# A minibinder for a Gimesia hydrogenase maturation protease

A leucine on one of the target's helices lies at the heart of this site, with hydrophobic neighbours around it and polar and acidic residues at the rim. The target is a hydrogenase maturation protease from Gimesia, and the binder is a 65-residue miniprotein that meets it with helices 1 and 3. All structures and outcomes here come from computation, not from experiment.

Target sequence: MTDSRQVQIAGIGSPHGDDQAGWEMVRALQQRGFPQAQFHLARTPDDLLNWLDSGQTLVVCDACRGAGEVGSVHRWQWPTAELKQMSWSGTHQISLPGVLSLAEQLGQLPAQVVVWGVEVSEMSPGEVISRVVLEGIAQAVESICREWAVAESVEVDHA

Starting design: SKKEKLRESMRKILHAIKEILKENKDNDNLEELVEFFIELLKEVGVPKKYFPAAVKLFTILKKLQ

Predicted structure:
Amino acid sequence: MTDSRQVQIAGIGSPHGDDQAGWEMVRALQQRGFPQAQFHLARTPDDLLNWLDSGQTLVVCDACRGAGEVGSVHRWQWPTAELKQMSWSGTHQISLPGVLSLAEQLGQLPAQVVVWGVEVSEMSPGEVISRVVLEGIAQAVESICREWAVAESVEVDHA
Amino acid sequence: SKKEKLRESMRKILHAIKEILKENKDNDNLEELVEFFIELLKEVGVPKKYFPAAVKLFTILKKLQ
Repeated sequence: MTDSRQVQIAGIGSPHGDDQAGWEMVRALQQRGFPQAQFHLARTPDDLLNWLDSGQTLVVCDACRGAGEVGSVHRWQWPTAELKQMSWSGTHQISLPGVLSLAEQLGQLPAQVVVWGVEVSEMSPGEVISRVVLEGIAQAVESICREWAVAESVEVDHA
Repeated sequence: SKKEKLRESMRKILHAIKEILKENKDNDNLEELVEFFIELLKEVGVPKKYFPAAVKLFTILKKLQ
């Protein structure tokens, strides 16, 4: 019997520059130790299909473009039209909102789907993450941790 | 398992969309493209019950191309 409070946390990224942001958010969250979370690194949004389970929360971490200034942190709860207005990490023809839309139409999304984005530049210099994006990653991780702490408070009241 | 078959069907749908859009970037005939897409879905073994959702997504993504 699956615990309805179990969380799947997936970072979408690639090994190039600021496109690593989704992976770095997940790596940092994993170090913080969330007792009912499982952590995943994805190369494409398609990989999310491996971790869809009804009765769970899916948290997606990714680099985004078009949401704000470089390094800014953004949160969306699916469903939302706002995700289609942005460019997401990678060069794939099926974007994050496309995968979420298919899963939704087939009734396969978990109860909650939350997307966290860190704004990156259109040019991702070199193979390392830029300093401004690293600062954004740290801010996103803190925000996710705070949100998790609030969720644990509600969970305890129902235990 | 039934859940694993569903996951595999979703992967096949996403792969088929990528293939048709890539091979037909300059083709604006949506009705023809939907026919190509459905034939590919049949060929790779996607159950017909998923075709409406698959075609809806395909149509949205073609418009964004």

That central leucine is target L102. Each trial alters the best design so far, initially the starting design, and is compared with it.

## Around target Q108, L102 and D53

Trial 1. Binder L6, in helix 1, rests against target Q108. With L to M at position 6, is the binder expected to hold on more firmly?

Prediction: No, less firmly. The variant has no reliable placement on the target, so its contacts cannot explain the loss. Flexible methionine may fill this spot less well than a branched side chain.

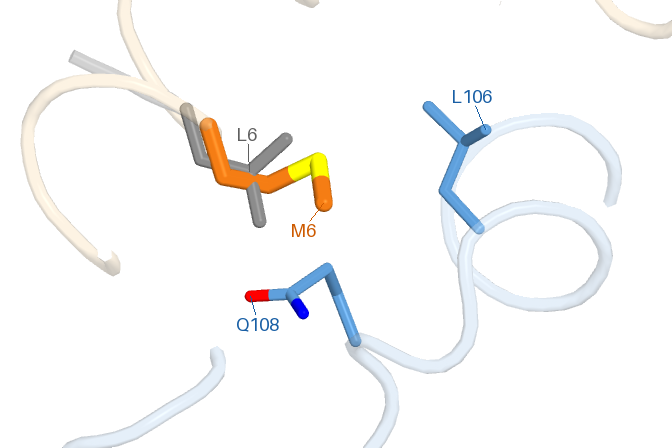
L to M at position 6, with the old side chain gray, the new one orange, and target L106 and Q108 blue. The close-ups each come from a single predicted structure, whose polar contacts are dashed; the discussion ignores those that don't recur across predictions.

Trial 2. Binder L57, in helix 3, lies against target G98 and L102. Is it true that L to Y at position 57 weakens predicted binding?

Prediction: Yes, it does. No dependable bound arrangement emerges. The ring is probably too bulky for a position so close to the target helix.

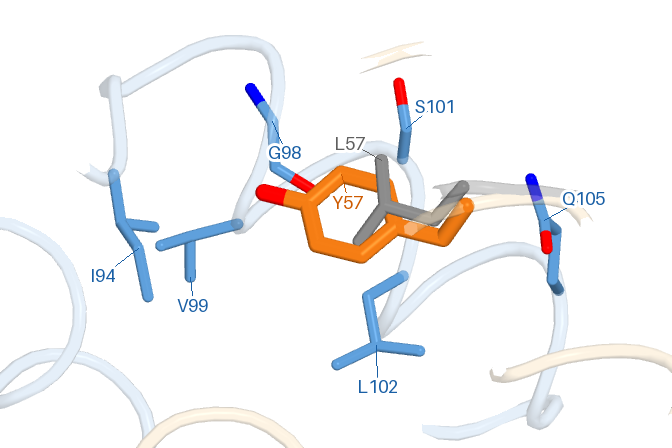
L to Y at position 57, near target G98, S101 and L102.

Trial 3. Binder K3, at the start of helix 1, touches target D53. What is the modelled effect of K to Y at position 3 on binding?

Prediction: Negative, and strongly so. The variant cannot be placed with confidence. A likely cause is the loss of a positive charge beside the acidic D53.

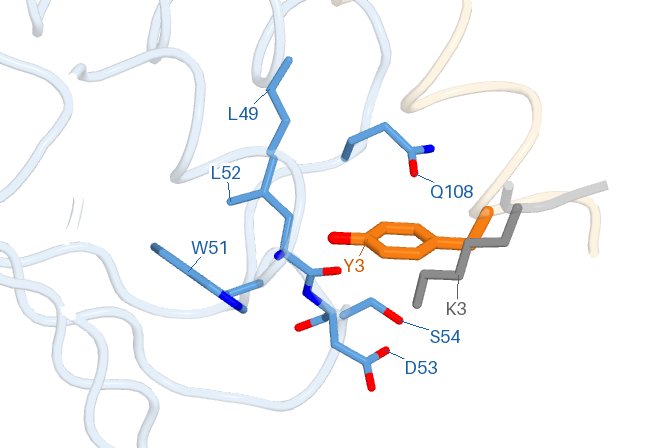
K to Y at position 3, laid onto the earlier design's pose near target L52, D53 and S54.

## Helix 1 along target N50, Q93 and I94

Trial 4. Binder L21, late in helix 1, makes no lasting contact with the target. Should L to P at position 21 count as a predicted gain of binding?

Prediction: No, binding is neutral, and leucine stays. Proline also makes no lasting contact, though binder L14 now reaches target V99. Proline usually disturbs helices, so its place toward the helix end may limit the harm.

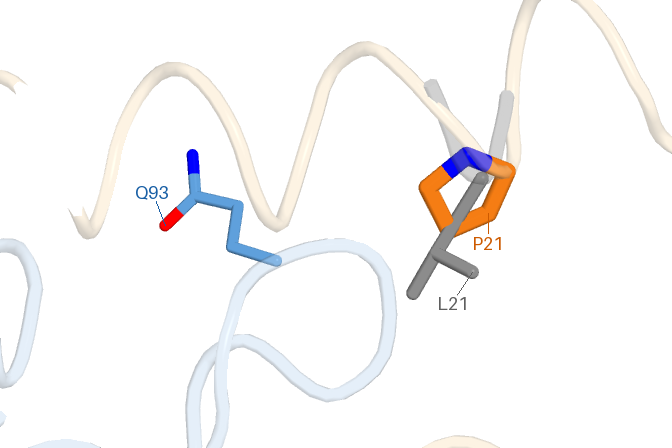
L to P at position 21, with target Q93.

Trial 5. Binder R11, in helix 1, forms a hydrogen bond with target N50. Gain, loss or no change from R to F at position 11?

Prediction: A large loss. The complex has no trustworthy arrangement. Phenylalanine cannot supply the hydrogen bond and probably suits this polar, acidic patch poorly.

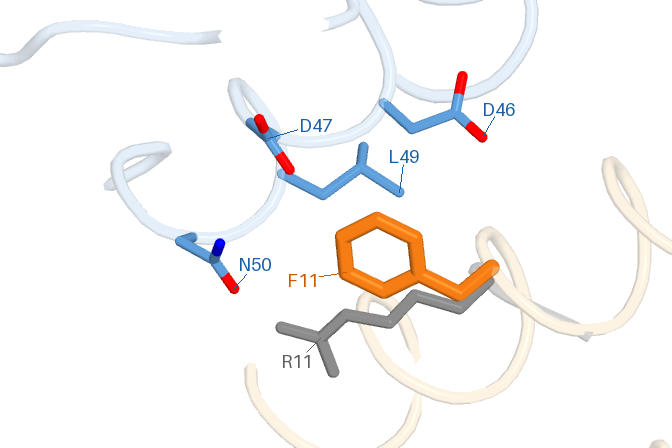
R to F at position 11, laid onto the earlier design's pose near target D46, D47 and N50.

Trial 6. Binder R11 therefore remains, bonded to target N50. Would R to T at position 11 give a firmer modelled hold?

Prediction: No, a far weaker one. Again the binder's placement is uncertain. Since a small polar residue fails as an aromatic one does, arginine's reach and charge are probably what matter.

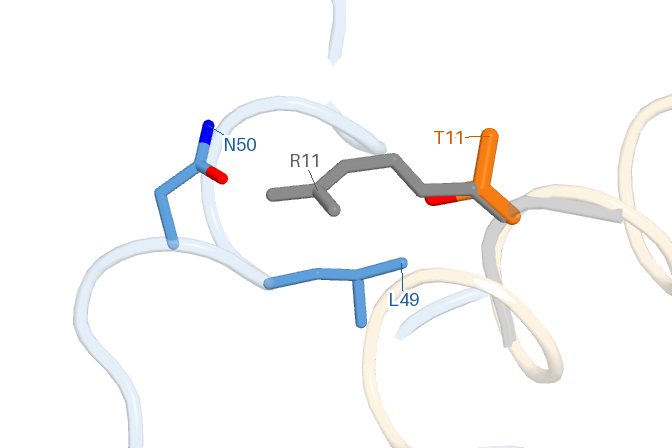
R to T at position 11, with target L49 and N50.

Trial 7. Binder K22, late in helix 1, has no steady partner on the target. Does K to S at position 22 make predicted binding poorer?

Prediction: No, binding is comparable, and lysine stays. Serine only grazes target Q93, which suggests that this position lies at the margin of the interface.

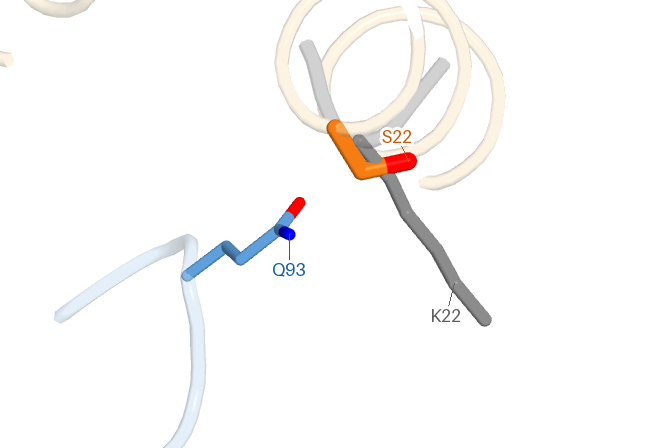
K to S at position 22, with target Q93.

Trial 8. Binder L14, midway along helix 1, nestles among target D46, I94 and L102. What is the computed effect of L to Y at position 14?

Prediction: Negative, by a wide margin. No convincing complex results. The space between I94 and L102 probably accepts leucine but not a larger ring with a polar tip.

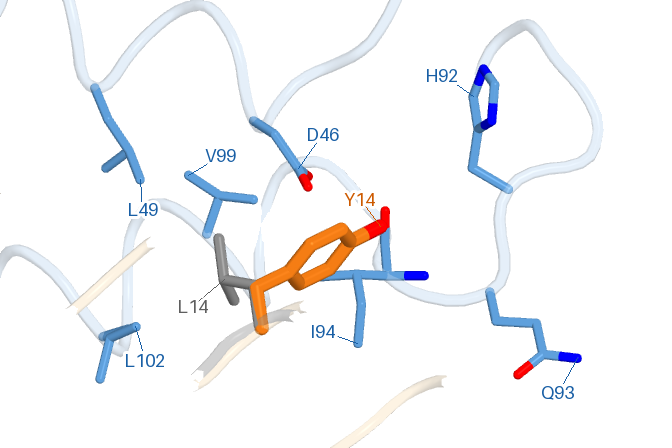
L to Y at position 14, laid onto the earlier design's pose among target D46, I94, V99 and L102.

Trial 9. Binder L21 still lacks a steady target contact. Is L to T at position 21 expected to gain binding?

Prediction: No, binding is neutral. Threonine finds no steady partner either, so this side chain seems to matter little to the interface. The starting design remains the best design so far.

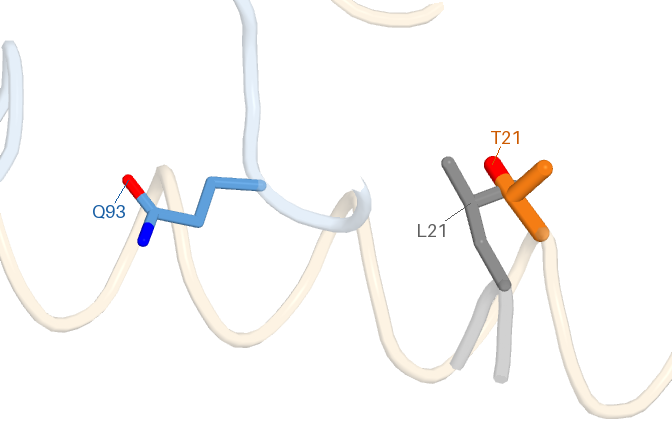
L to T at position 21, with target Q93.

## The target's central helix and neighbouring loop

Trial 10. Binder L57 sits against target G98 and L102. Gain, loss or no change from L to V at position 57?

Prediction: A large gain, and the replacement is carried forward. Valine touches target S101 and L102. Elsewhere, binder L14 meets target V99, binder I60 meets target K84, and binder L61 meets target G98. A more compact side chain probably lets helix 3 settle along the target, which also fits the loss with tyrosine.

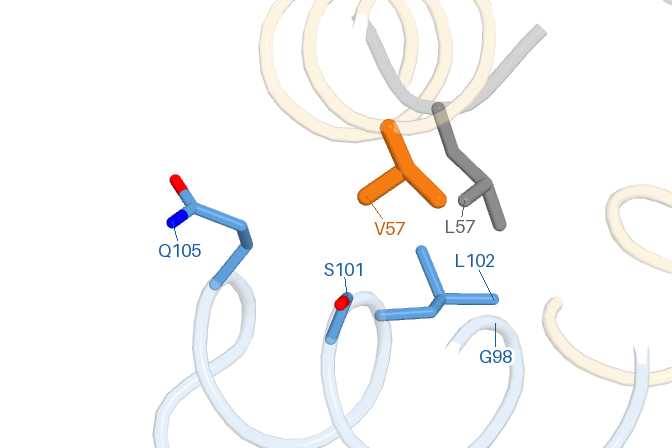
L to V at position 57, with target G98, S101, L102 and Q105.

Trial 11. Binder K18, in helix 1, forms a salt bridge with target D46 and leans on target I94. With K to A at position 18, is the binder expected to hold on more firmly?

Prediction: Yes, more firmly, and A18 joins V57 in the best design so far. Alanine touches target Q93, binder R11 takes over the salt bridge to D46, and binder H15 rests on I94. Removing the long lysine may let these neighbours fit better, so a salt bridge in a model need not mean that a residue is helping.

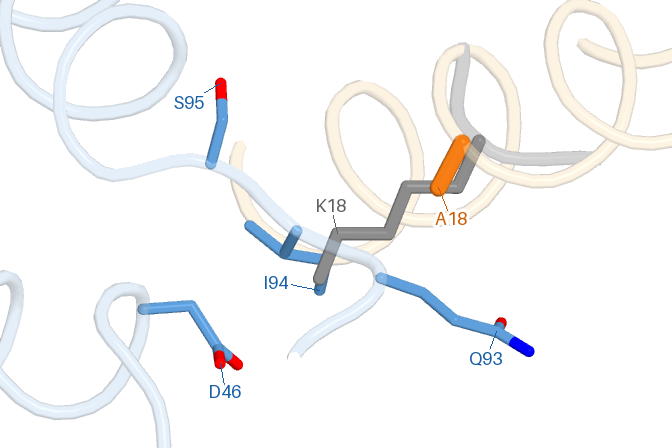
K to A at position 18, with target D46, Q93, I94 and S95.

## Across the faces of helices 1 and 3

Trial 12. Binder L6 still lies against target Q108. Is it true that L to V at position 6 weakens predicted binding?

Prediction: No, binding is comparable, and leucine stays. Valine keeps the Q108 contact, binder M10 also reaches Q108, and binder H15 forms a hydrogen bond with target D46, all without clear benefit. Branching may be what separates valine and leucine from methionine, though methionine's trial uses an earlier design.

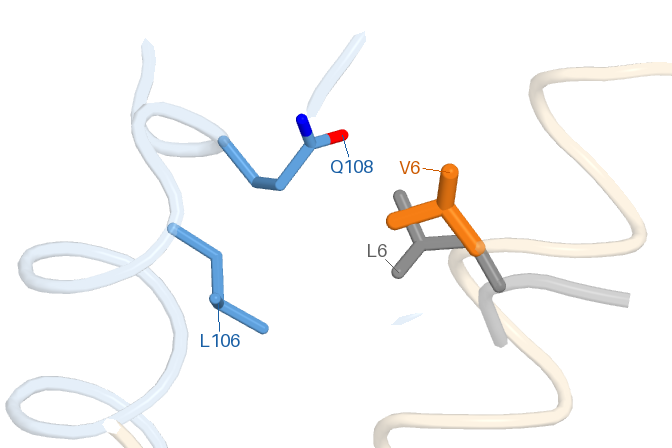
L to V at position 6, with target L106 and Q108.

Trial 13. Binder K56, in helix 3, lies alongside target Q105. What is the modelled effect of K to L at position 56?

Prediction: Neutral, so lysine stays. Leucine touches the same glutamine, suggesting that this contact relies on the hydrocarbon part of the side chain more than on charge.

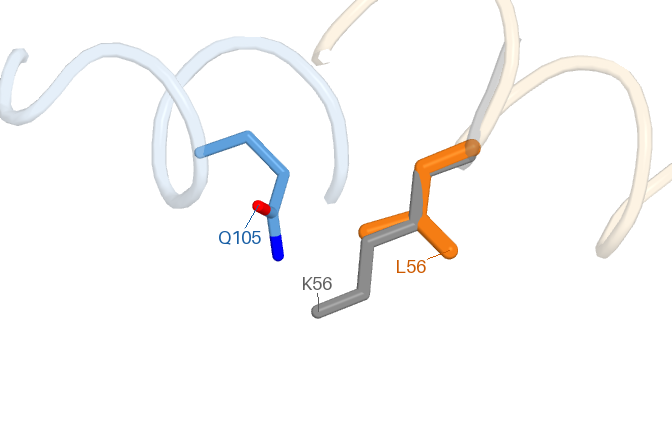
K to L at position 56, with target Q105.

Trial 14. Binder R7, in helix 1, touches target L49 and N50, donates a hydrogen bond to the L49 backbone, and forms a salt bridge with target D53. Should R to K at position 7 count as a predicted gain of binding?

Prediction: No, binding is neutral, and arginine stays. Lysine retains the L49 packing and the salt bridge but loses the hydrogen bond and the N50 contact, while binder I60 parts from target K84. A long, positive side chain appears to be enough.

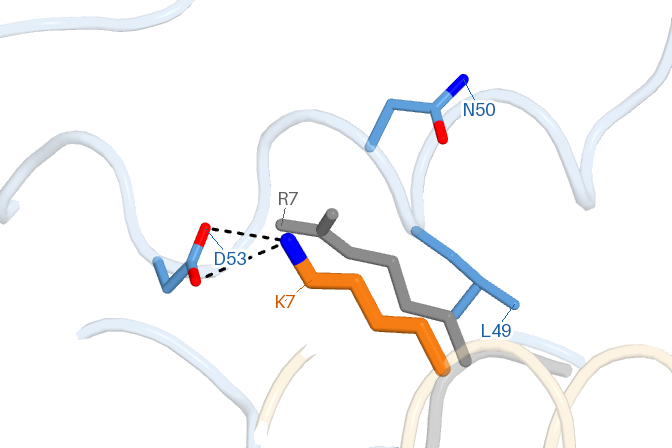
R to K at position 7, with target L49, N50 and D53.

Trial 15. Binder V57 fits against target S101 and L102. Gain, loss or no change from V to I at position 57?

Prediction: No real change, so valine stays. Isoleucine keeps both partners, while target Q105 gains packing from binder A53 and a hydrogen bond from binder K56. Isoleucine is as large as leucine yet fares like valine, so the advantage probably comes from branching next to the backbone more than from size alone.

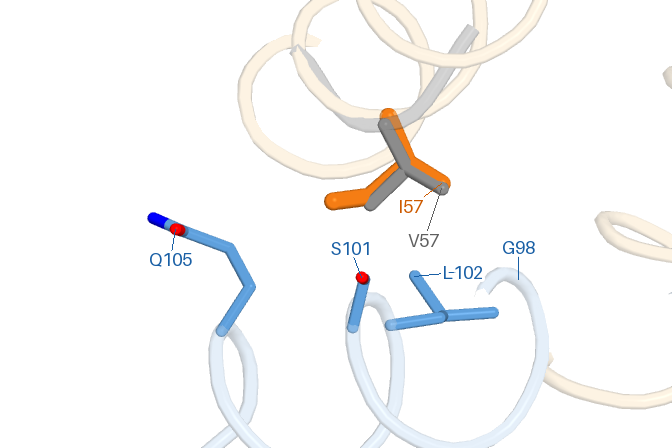
V to I at position 57, with target G98, S101, L102 and Q105.

Trial 16. Binder H15, in helix 1, rests on target I94. Would H to N at position 15 give a firmer modelled hold?

Prediction: No, about as firm as before, and histidine stays. Asparagine only brushes I94, which suggests that the ring's contact adds little.

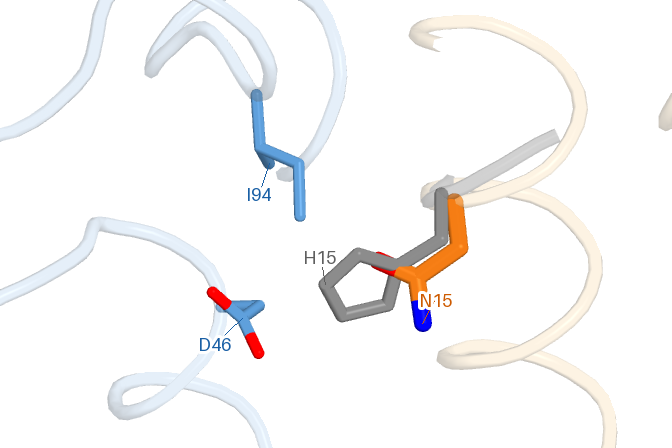
H to N at position 15, with target D46 and I94.

## The whole interface

The best design overall combines L to V at position 57 with K to A at position 18, and it is predicted to bind far better than the starting design.

Final design: SKKEKLRESMRKILHAIAEILKENKDNDNLEELVEFFIELLKEVGVPKKYFPAAVKVFTILKKLQ

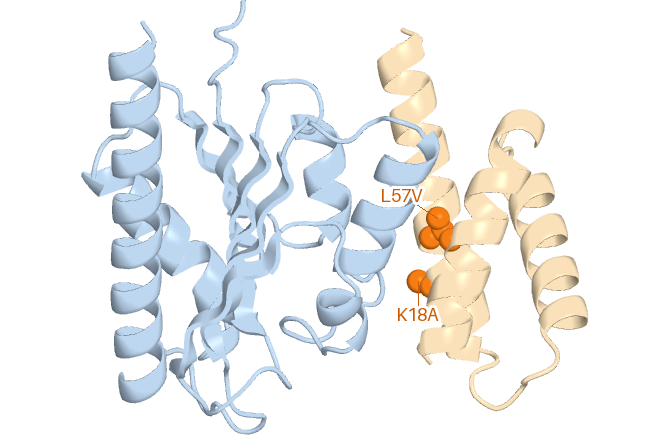
The final complex, with the target pale blue, the binder pale orange, and the side chains that differ from the start as orange spheres.

What does this target want from a binder? The predictions favor a hydrophobic core around target L102, formed by binder M10, I13, L14 and V57, although M10 and I13 go untested. Position 57 does best with valine or isoleucine, with binder I60 and L61 extending the contact along helix 3. Position 14 prefers leucine to tyrosine, and position 6 accepts leucine or valine.

At the acidic rim, the predictions favor long, positive binder side chains: lysine at 3 and arginine or lysine at 7 facing target D53, and arginine at 11 facing target D46 and N50. Position 18 does better with a small alanine than with lysine. Binder positions 15, 21, 22 and 56 tolerate the replacements tried. The choices to avoid are the aromatic rings tried at 3, 11, 14 and 57, threonine at 11, and methionine at 6.